An arginine on a surface helix is the most distinctive residue of this site: it brings a positive charge to a patch that is otherwise largely greasy, so a good partner has to answer both. The target is a DUF3088 family protein, and the partner is a minibinder of 70 residues.

Target sequence: MSDAVRADLFLLKPGFGDPAFPDDVFFDRYSALLEGVLVAFPKLASAIQVHHVDFERPRREVIRLAGENCQTLPRLVLPPGLGSHHATDEFEGRRSVAGATSIVAVLVELYDIPPPHP

Starting binder sequence: QDEEENPEIFKNKIFKMYEFLFLLKYKLQQKGISAKEELKKLGEEIMKYFDSKKLLEKAIENLSEILKSQ

Predicted complex (target, then binder):
């Protein structure tokens, strides 16, 4: 009865390297935004598993849950049977949503955080 | 290439606050700093950019707990 499957949130790890800029490390502002949401609403951790992903392709952890064609980050992969009109991708029975704004919208809709003030 | 991003979202003060909370957490963890007083000082300086003082204060408290559990 308690098959509470967590959503999977895939983020670029802070301090990632990019071979096009071999002397630099970076952070992705959009992944950082979602990390900040988790700082502000720590109760989300019981419903959402966070994965920190290297920049380089193939992103095998992402492919396994969202498919080869859905490797862009940030990405939230919803549990089986859960959906939103923001979650337009589907792979093997799970929907996913890409992009920080759309992911925040899903968190408001399905995970009960307040919407950001306009 | 990842999502084509719209930096205009960071004109929203709440989205900017979320980004800042993470960057502050990340910097403090890199330095090994037990962060409560430093976060408080930085939070007070930033609060004039954010209208949600309670949310910021709560987030600073949450960060302090996370860093202590390191």
């Amino acid at each position: 009865m308690s098959d509470a499957v967590r959503a999977d949130l895939f983020l670029l790890k802070p301090g990632f390297g990019d071979p096009a800029f071999p002397d630099d490390v970076f952070f992705d502002r959009y992944s950082a935004l979602l990390e900040g949401v988790l700082v502000a609403f720590p109760k989300l951790a019981s419903a959402i598993q966070v994965h920190h992903v290297d920049f380089e392709r193939p992103r095998r952890e992402v492919i396994r849950l969202a498919g080869e064609n859905c490797q862009t980050l940030p990405r939230l992969v919803l549990p089986p049977g859960l959906g939103s009109h923001h979650a337009t991708d589907e792979f093997e029975g799970r929907r996913s949503v890409a992009g920080a704004t759309s992911i925040v919208a899903v968190l408001v809709e399905l995970y009960d955080i307040p919407p950001p003030h306009p | 290439q990842d999502e084509e991003e719209n930096p205009e979202i960071f004109k929203n003060k709440i989205f900017k606050m979320y980004e800042f909370l993470f960057l502050l957490k990340y910097k403090l963890q890199q330095k090994g700093i037990s962060a409560k007083e430093e976060l408080k000082k930085l939070g007070e300086e930033i609060m004039k950019y954010f209208d949600s003082k309670k949310l910021l204060e709560k987030a600073i408290e949450n960060l302090s707990e996370i860093l202590k559990s390191q």

That arginine is the target's Arg29. Along the same helical region lie Tyr30, Leu33, Gly36, Val37, Val39, Ala40 and Phe41, while a second pair of positive charges, Arg57 and Arg59, sits elsewhere in the site. The binder meets the helices mainly with its own second helix, and the arginine pair with its N-terminal loop. Every structure and every verdict on binding below is computed; nothing has been measured. Each candidate alters the current template, and it becomes the new template only if it is predicted to bind better.

Candidate 1 carries K25A and A59I. In the template, the binder's Lys25, on helix 2, just reaches the target's Val39, and Ala59, on helix 4, brushes Val39 and Ala40. Together the replacements are predicted to destabilize the complex strongly. The model finds no dependable placement for either new side chain. The original contacts are slight, so they do not explain so large a drop.

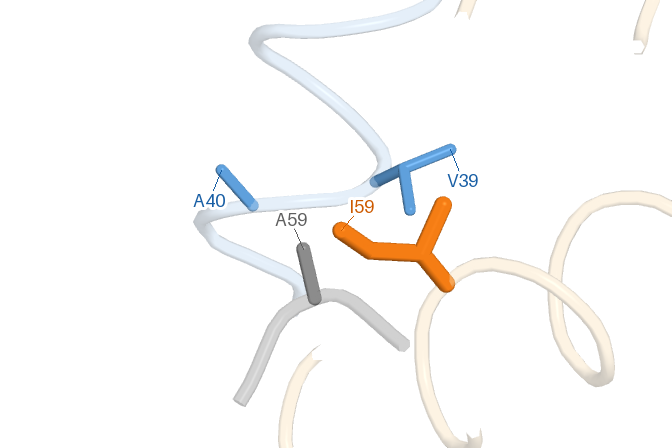
A59I in close-up, with the old side chain in gray, the new one in orange, and the target's Val39 and Ala40 in blue. In every panel, a dashed line is a polar contact in that particular model; only those that persist from model to model count as bonds in the text.

Candidate 2 combines D2E with Y18F. Asp2, in the binder's N-terminal loop, forms salt bridges with the target's Arg57 and Arg59 and hydrogen-bonds to the backbone of Leu73. Tyr18, on helix 2, lies against Leu33, Gly36, Val37, Ala40 and Phe41. Predicted affinity falls sharply, and no trustworthy new contacts can be read. One replacement keeps the charge and the other keeps the ring, so the contacts offer no ready explanation.

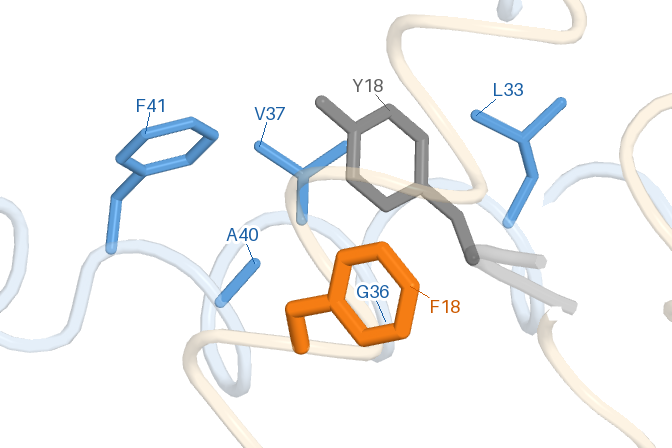
Y18F laid onto the earlier design's pose, with the target's Leu33, Gly36, Val37, Ala40 and Phe41.

Candidate 3 makes three replacements near the binder's N-terminus: E3Y, E5M and P7N. Glu3 rests on the target's Gly99, Glu5 lies against Tyr30, and Pro7 only grazes Tyr30. The predicted effect is strongly negative, and the modelled interface is too uncertain to show what the new residues touch. Tyrosine may be too bulky beside small Gly99, but with three changes at once the blame cannot be assigned.

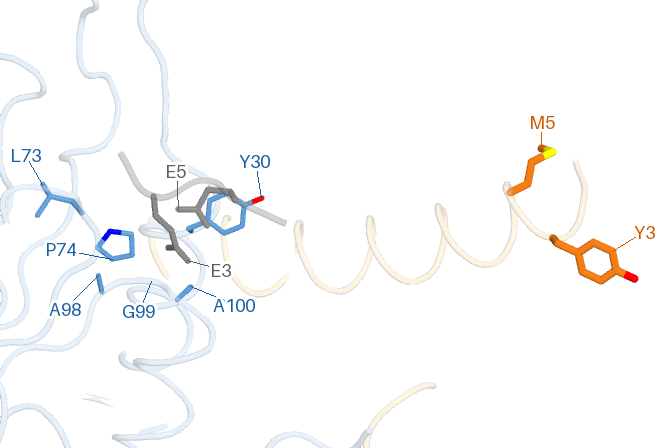
E3Y and E5M laid onto the earlier design's pose, near the target's Tyr30, Leu73, Gly99 and Ala100.

Candidate 4 pairs E3Q with N12V. Glu3 again starts against the target's Gly99, while the side chain of Asn12, in a loop, hydrogen-bonds to the backbone of His117. Computed binding goes down by a wide margin, with no reliable position for Gln3 or Val12. A likely contributor is that valine's side chain cannot form the hydrogen bond that asparagine makes, although the share due to E3Q is unknown.

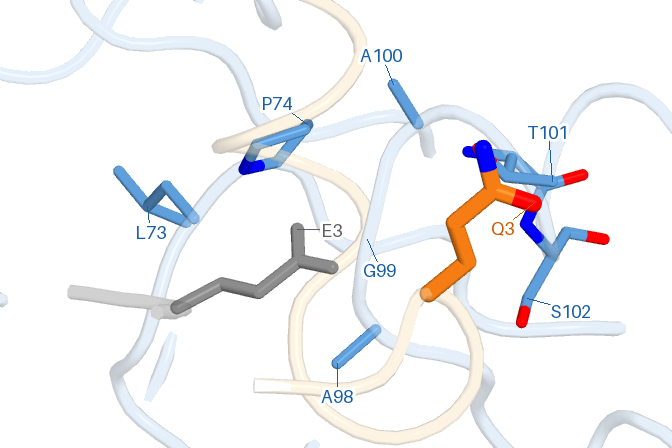
E3Q laid onto the earlier design's pose, with the target's Leu73, Gly99, Ala100 and Thr101 among the residues drawn.

Candidate 5 trims two greasy side chains, F10I on helix 1 and L63V on helix 4. Phe10 covers the target's Arg29, Tyr30 and Leu33; Leu63 touches Val39. This candidate is expected to be a much weaker binder, and its interface cannot be placed with confidence. Losing the aromatic ring at position 10 probably matters, since isoleucine offers no flat face to Tyr30, but L63V may share the cost.

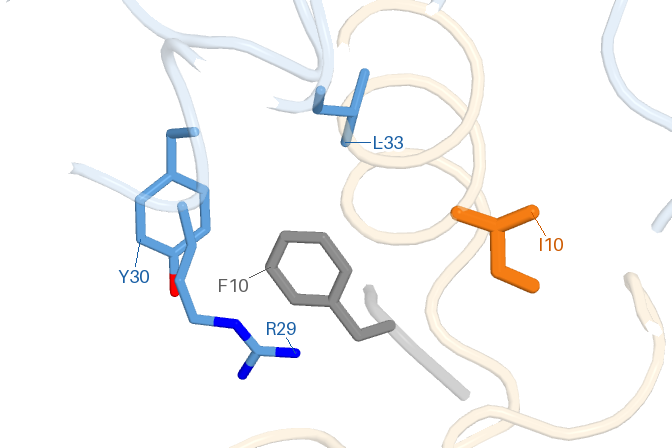
F10I laid onto the earlier design's pose, with the target's Arg29, Tyr30 and Leu33.

Candidate 6 brings F15Y and L55D. Phe15, on helix 2, nestles against the target's Leu33, Val104 and Pro116. Leu55, on helix 4, has only glancing contact with Ala40 and Phe41. The pair is predicted to destabilize the complex severely, leaving no firm contacts to describe. Both replacements add polarity near greasy target residues, the aspartate with a full charge, which is a plausible reason for the loss.

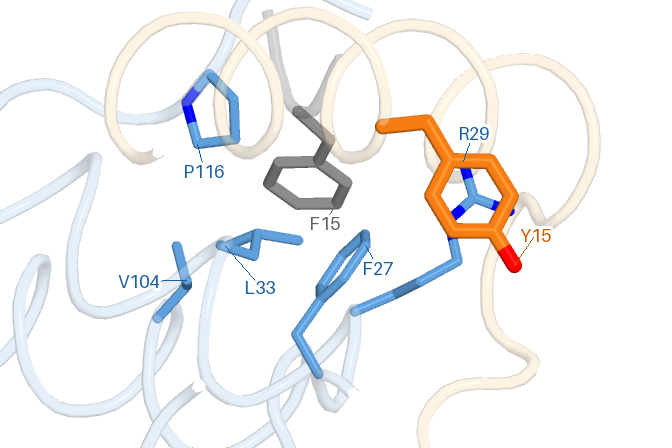
F15Y laid onto the earlier design's pose, with the target's Phe27, Arg29, Leu33, Val104 and Pro116.

Candidate 7 joins D2V to E19Y. Asp2 holds the target's Arg57 and Arg59 through salt bridges and also bonds to the backbone of Leu73; Glu19, on helix 2, forms a salt bridge with Arg29 and lies against it. Predicted affinity drops steeply, and neither Val2 nor Tyr19 gets a believable position. Both replacements remove a negative charge that faces arginine, the likeliest source of the trouble.

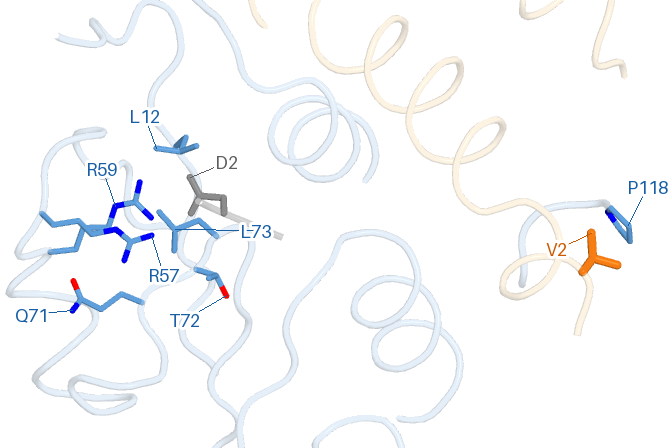
D2V laid onto the earlier design's pose, with the target's Arg57, Arg59, Thr72 and Leu73 among the residues drawn.

Candidate 8 tests F15L with E19D. The template's Phe15 fills a greasy spot formed by the target's Leu33, Val104 and Pro116, and Glu19 pairs with Arg29. The predicted effect is heavily negative, again without a clear interface. Leucine lacks the aromatic ring, and aspartate keeps the charge on a shorter side chain that may not reach Arg29 as well. The two effects cannot be separated here.

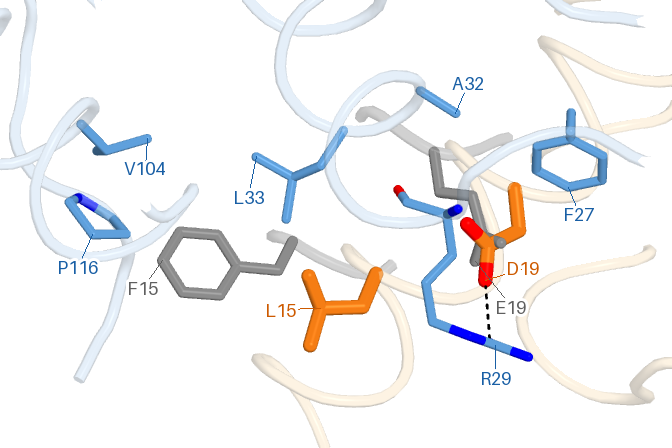
F15L and E19D in close-up, with the target's Phe27, Arg29, Ala32, Leu33, Val104 and Pro116.

Candidate 9 contains I14V and L23A, both on helix 2. Ile14 sits against the target's Pro116, and Leu23 against Phe27. Computed binding goes down a long way, and the model commits to no new contacts. Each replacement shortens a greasy side chain, so lost contact area is a reasonable guess, with the larger cut at position 23.

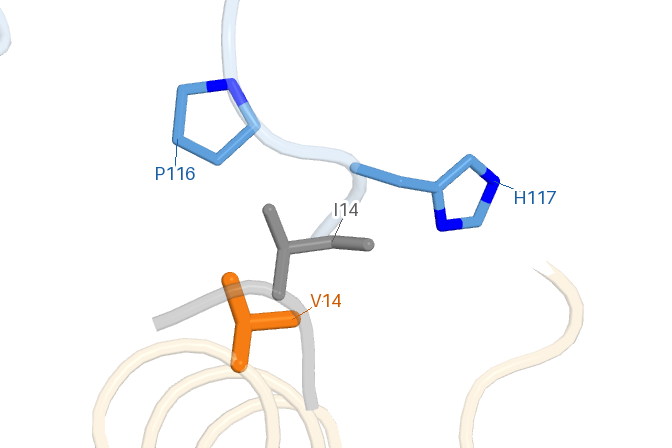
I14V laid onto the earlier design's pose, with the target's Pro116 and His117.

Candidate 10 has three replacements: Q1Y, Y18F and E19K. The backbone of Gln1 hydrogen-bonds to the target's Arg57, Tyr18 covers the patch from Leu33 to Phe41, and Glu19 pairs with Arg29. The result is expected to be a far weaker binder, with no settled position for the new side chains. Lysine at 19 would set positive charge against positive charge at Arg29, a probable cause, though the other two changes are not cleared.

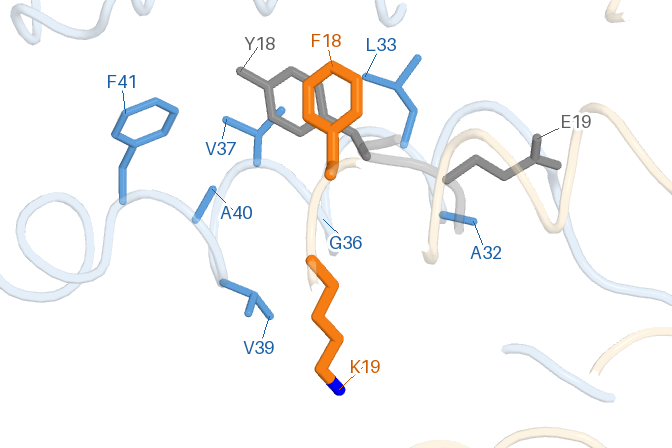
Y18F and E19K in close-up, with the target's Ala32, Leu33, Gly36, Val37, Val39, Ala40 and Phe41.

Candidate 11 combines I14S, Y18F and S34T. Ile14 touches the target's Pro116, Tyr18 lies over Leu33, Gly36, Val37, Ala40 and Phe41, and Ser34, in a loop, has no lasting contact with the target. The trio is predicted to stabilize the complex, so all three replacements enter the template. Ser14 still meets Pro116 and now hydrogen-bonds to the backbone of His117; Phe18 keeps every contact of the tyrosine. Elsewhere, Glu3 gains a backbone hydrogen bond with Leu73, and Glu5 one to Tyr30. The new polar contact at serine may help, but no single replacement earns the credit.

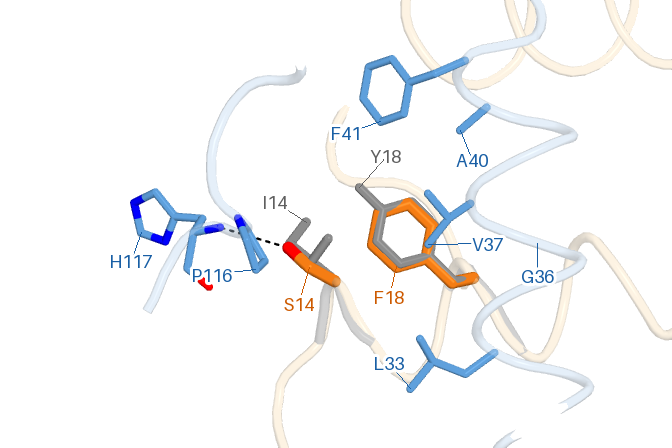
Y18F and I14S in close-up, with the target's Leu33, Gly36, Val37, Ala40, Phe41, Pro116 and His117.

Candidate 12 adds Q1N and F20A. The backbone of Gln1 hydrogen-bonds to the target's Arg57, whereas Phe20, on helix 2, makes no steady contact with the target. Predicted affinity rises, and both replacements are carried forward. Asn1 keeps the bond to Arg57, Ala20 still touches nothing firmly, and the backbone bond between Glu3 and Leu73 disappears. These contacts do not explain the gain.

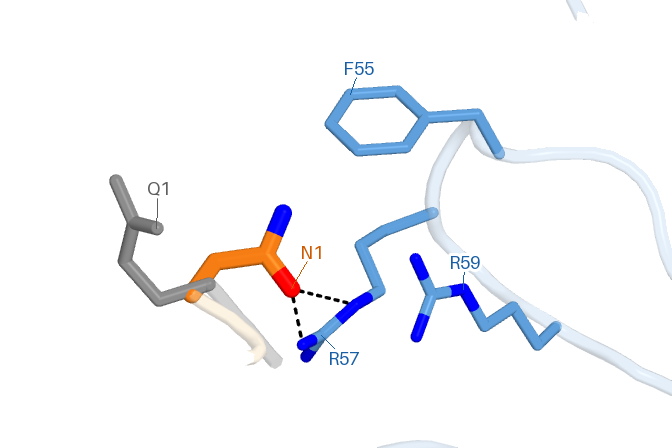
Q1N in close-up, with the target's Phe55, Arg57 and Arg59.

Candidate 13 puts polar residues at two aromatic positions, F10D and F22Q. Phe10 covers the target's Arg29, Tyr30 and Leu33; Phe22, on helix 2, lies against Pro14, Ala32 and Glu35. Together they are predicted to destabilize the complex greatly, and the new interface cannot be resolved. Swapping two greasy rings for a charge and an amide probably costs favorable burial, but the pair is not separated.

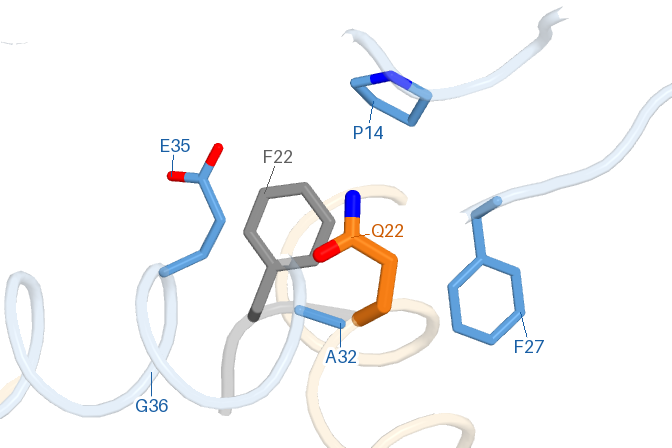
F22Q in close-up, with the target's Pro14, Phe27, Ala32, Glu35 and Gly36.

Candidate 14 introduces E19K, L23A and I66V. Glu19 forms its salt bridge with the target's Arg29, Leu23 rests on Phe27, and Ile66, on helix 4, meets Val39. The predicted effect is strongly negative. Here the model does show contacts: Lys19 merely skims Arg29, Ala32 and Leu33, Ala23 loses its hold on Phe27, and Val66 only nears Pro42. Glu5 also gives up its contacts with Gly99 and Ala100. A lost salt bridge and smaller greasy side chains fit the drop.

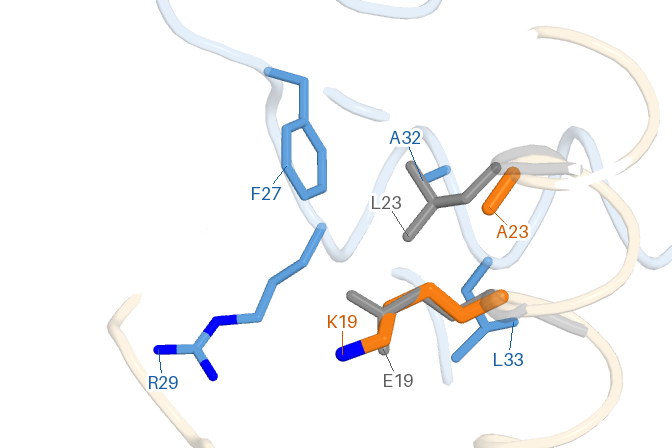
E19K and L23A in close-up, with the target's Phe27, Arg29, Ala32 and Leu33.

Candidate 15 returns to D2E, this time with E65K. Asp2 has salt bridges to the target's Arg57 and Arg59 and a hydrogen bond to the backbone of Leu73; Glu65, on helix 4, has no steady contact. Computed binding goes up, and both replacements join the template. Glu2 preserves all those interactions and adds contact with Thr72, while Asn1 now touches and hydrogen-bonds to Tyr30. Glutamate's longer side chain may account for the extra contact, though E65K could also contribute.

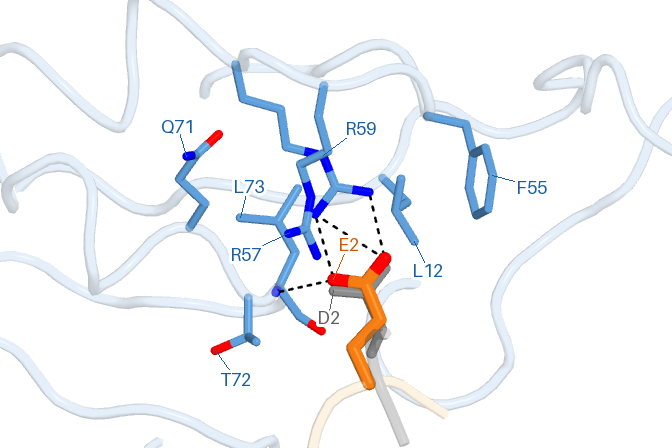
D2E in close-up, with the target's Arg57, Arg59, Thr72 and Leu73 among the residues drawn.

Candidate 16 restores tyrosine with F18Y and adds E19Y beside it. Phe18 covers the target's Leu33, Gly36, Val37, Ala40 and Phe41, and Glu19 pairs with Arg29. The double replacement is expected to be a much weaker binder. Tyr18 keeps all five contacts; Tyr19 lies against Arg29 and Ala32 but has no charge to offer. Asn1 loses Tyr30, and Glu2 loses its salt bridge with Arg57. The missing charge at 19 is the more visible change, and so the likelier cause.

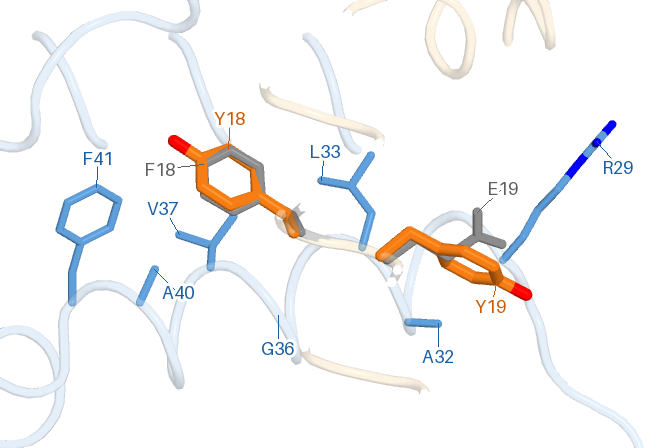
F18Y and E19Y in close-up, with the target's Arg29, Ala32, Leu33, Gly36, Val37, Ala40 and Phe41.

Candidate 17 makes E3R, F18M and N62R. Glu3 now hydrogen-bonds to the target's Thr72 and also touches Ala98 and Gly99. Phe18 spans the greasy patch, and Asn62, on helix 4, bonds to the backbone of Val39 and Ala40 and meets Pro42. Predicted affinity falls heavily. Arg3 finds a salt bridge with Asp89 but crowds the like charge of Arg75, Met18 loses Phe41, and Arg62 keeps no steady contact. All three sites lose something, so the damage may well be shared.

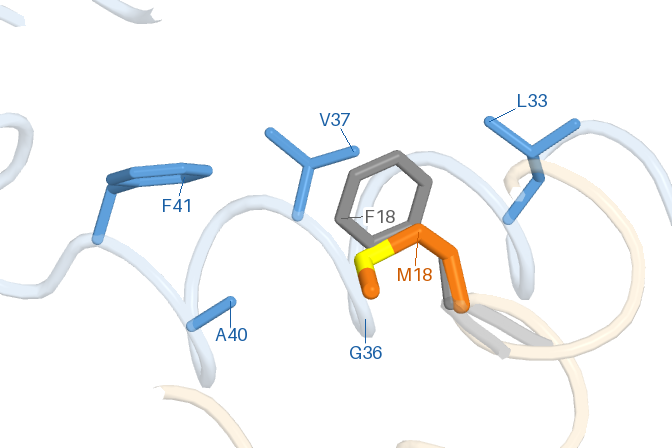
F18M in close-up, with the target's Leu33, Gly36, Val37, Ala40 and Phe41.

Candidate 18 changes E5R and K16A. Glu5 touches the target's Tyr30, Gly99 and Ala100 and hydrogen-bonds to Thr101 and to the backbone of Ala100; Lys16, on helix 2, sits near the like charge of Arg29. The pair is predicted to destabilize the complex strongly. Arg5 gains a salt bridge with Asp28 and a bond to the backbone of Leu73, but loses Gly99, Ala100 and Thr101. Ala16 removes the charge clash without rescuing the whole. The lost polar network around Glu5 is a plausible reason.

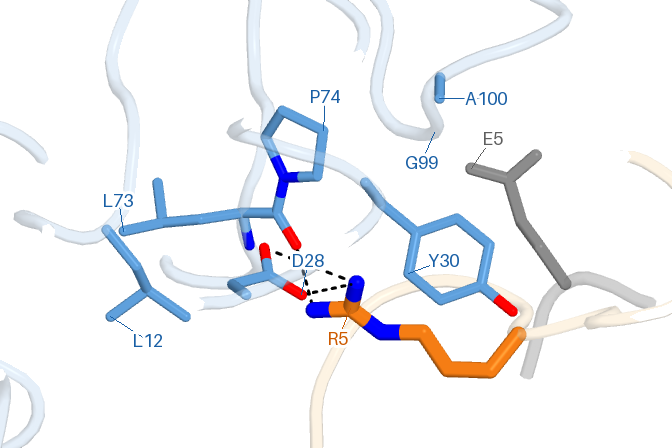
E5R in close-up, with the target's Asp28, Tyr30, Leu73, Gly99 and Ala100 among the residues drawn.

The best design is therefore the template from candidate 15, which combines Q1N, D2E, I14S, Y18F, F20A, S34T and E65K. It is predicted to bind far better than the starting binder.

Final binder sequence: NEEEENPEIFKNKSFKMFEALFLLKYKLQQKGITAKEELKKLGEEIMKYFDSKKLLEKAIENLSKILKSQ

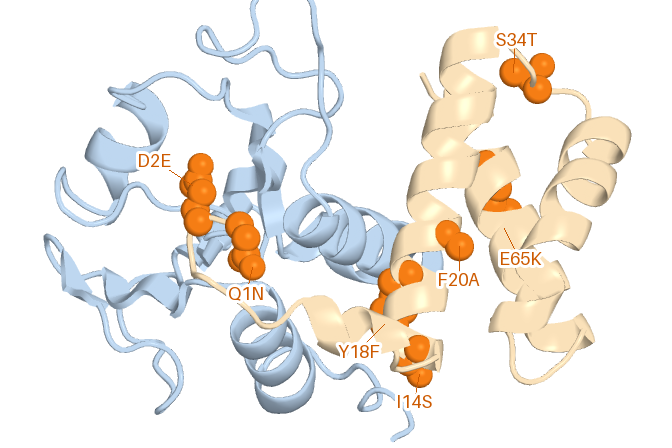
The whole final complex, with the target in pale blue, the binder in pale orange, and the side chains that differ from the start as orange spheres.

What does this target want from a binder? The predictions favor negative charge where the target shows arginine. Glutamate at binder position 19 answers Arg29; aspartate, lysine and tyrosine there all appear in losing candidates, though always with partners. At position 2, an acid suits Arg57 and Arg59, and glutamate belongs to the best design, even though it also appears in one failure.

They also favor well-filled greasy contacts: phenylalanine at 10, 15 and 22, and leucine at 23. Position 18 wants an aromatic ring over Leu33 to Phe41. Phenylalanine is in the best design, but tyrosine makes the same contacts, so the choice between them remains open. Small polar side chains have a place too: serine at 14 and asparagine at 12 and 62 reach the target's backbone. Glutamate at 3 and 5 serves the stretch from Thr72 to Thr101.

The predictions advise against positive charge at 3, 5 and 19, and against trimming or polarizing the greasy positions. Most of these lessons come from combined replacements, so they are leanings rather than rules. Positions 20, 34 and 65 changed in winning candidates without touching the target steadily, and the contacts cannot say what they contribute.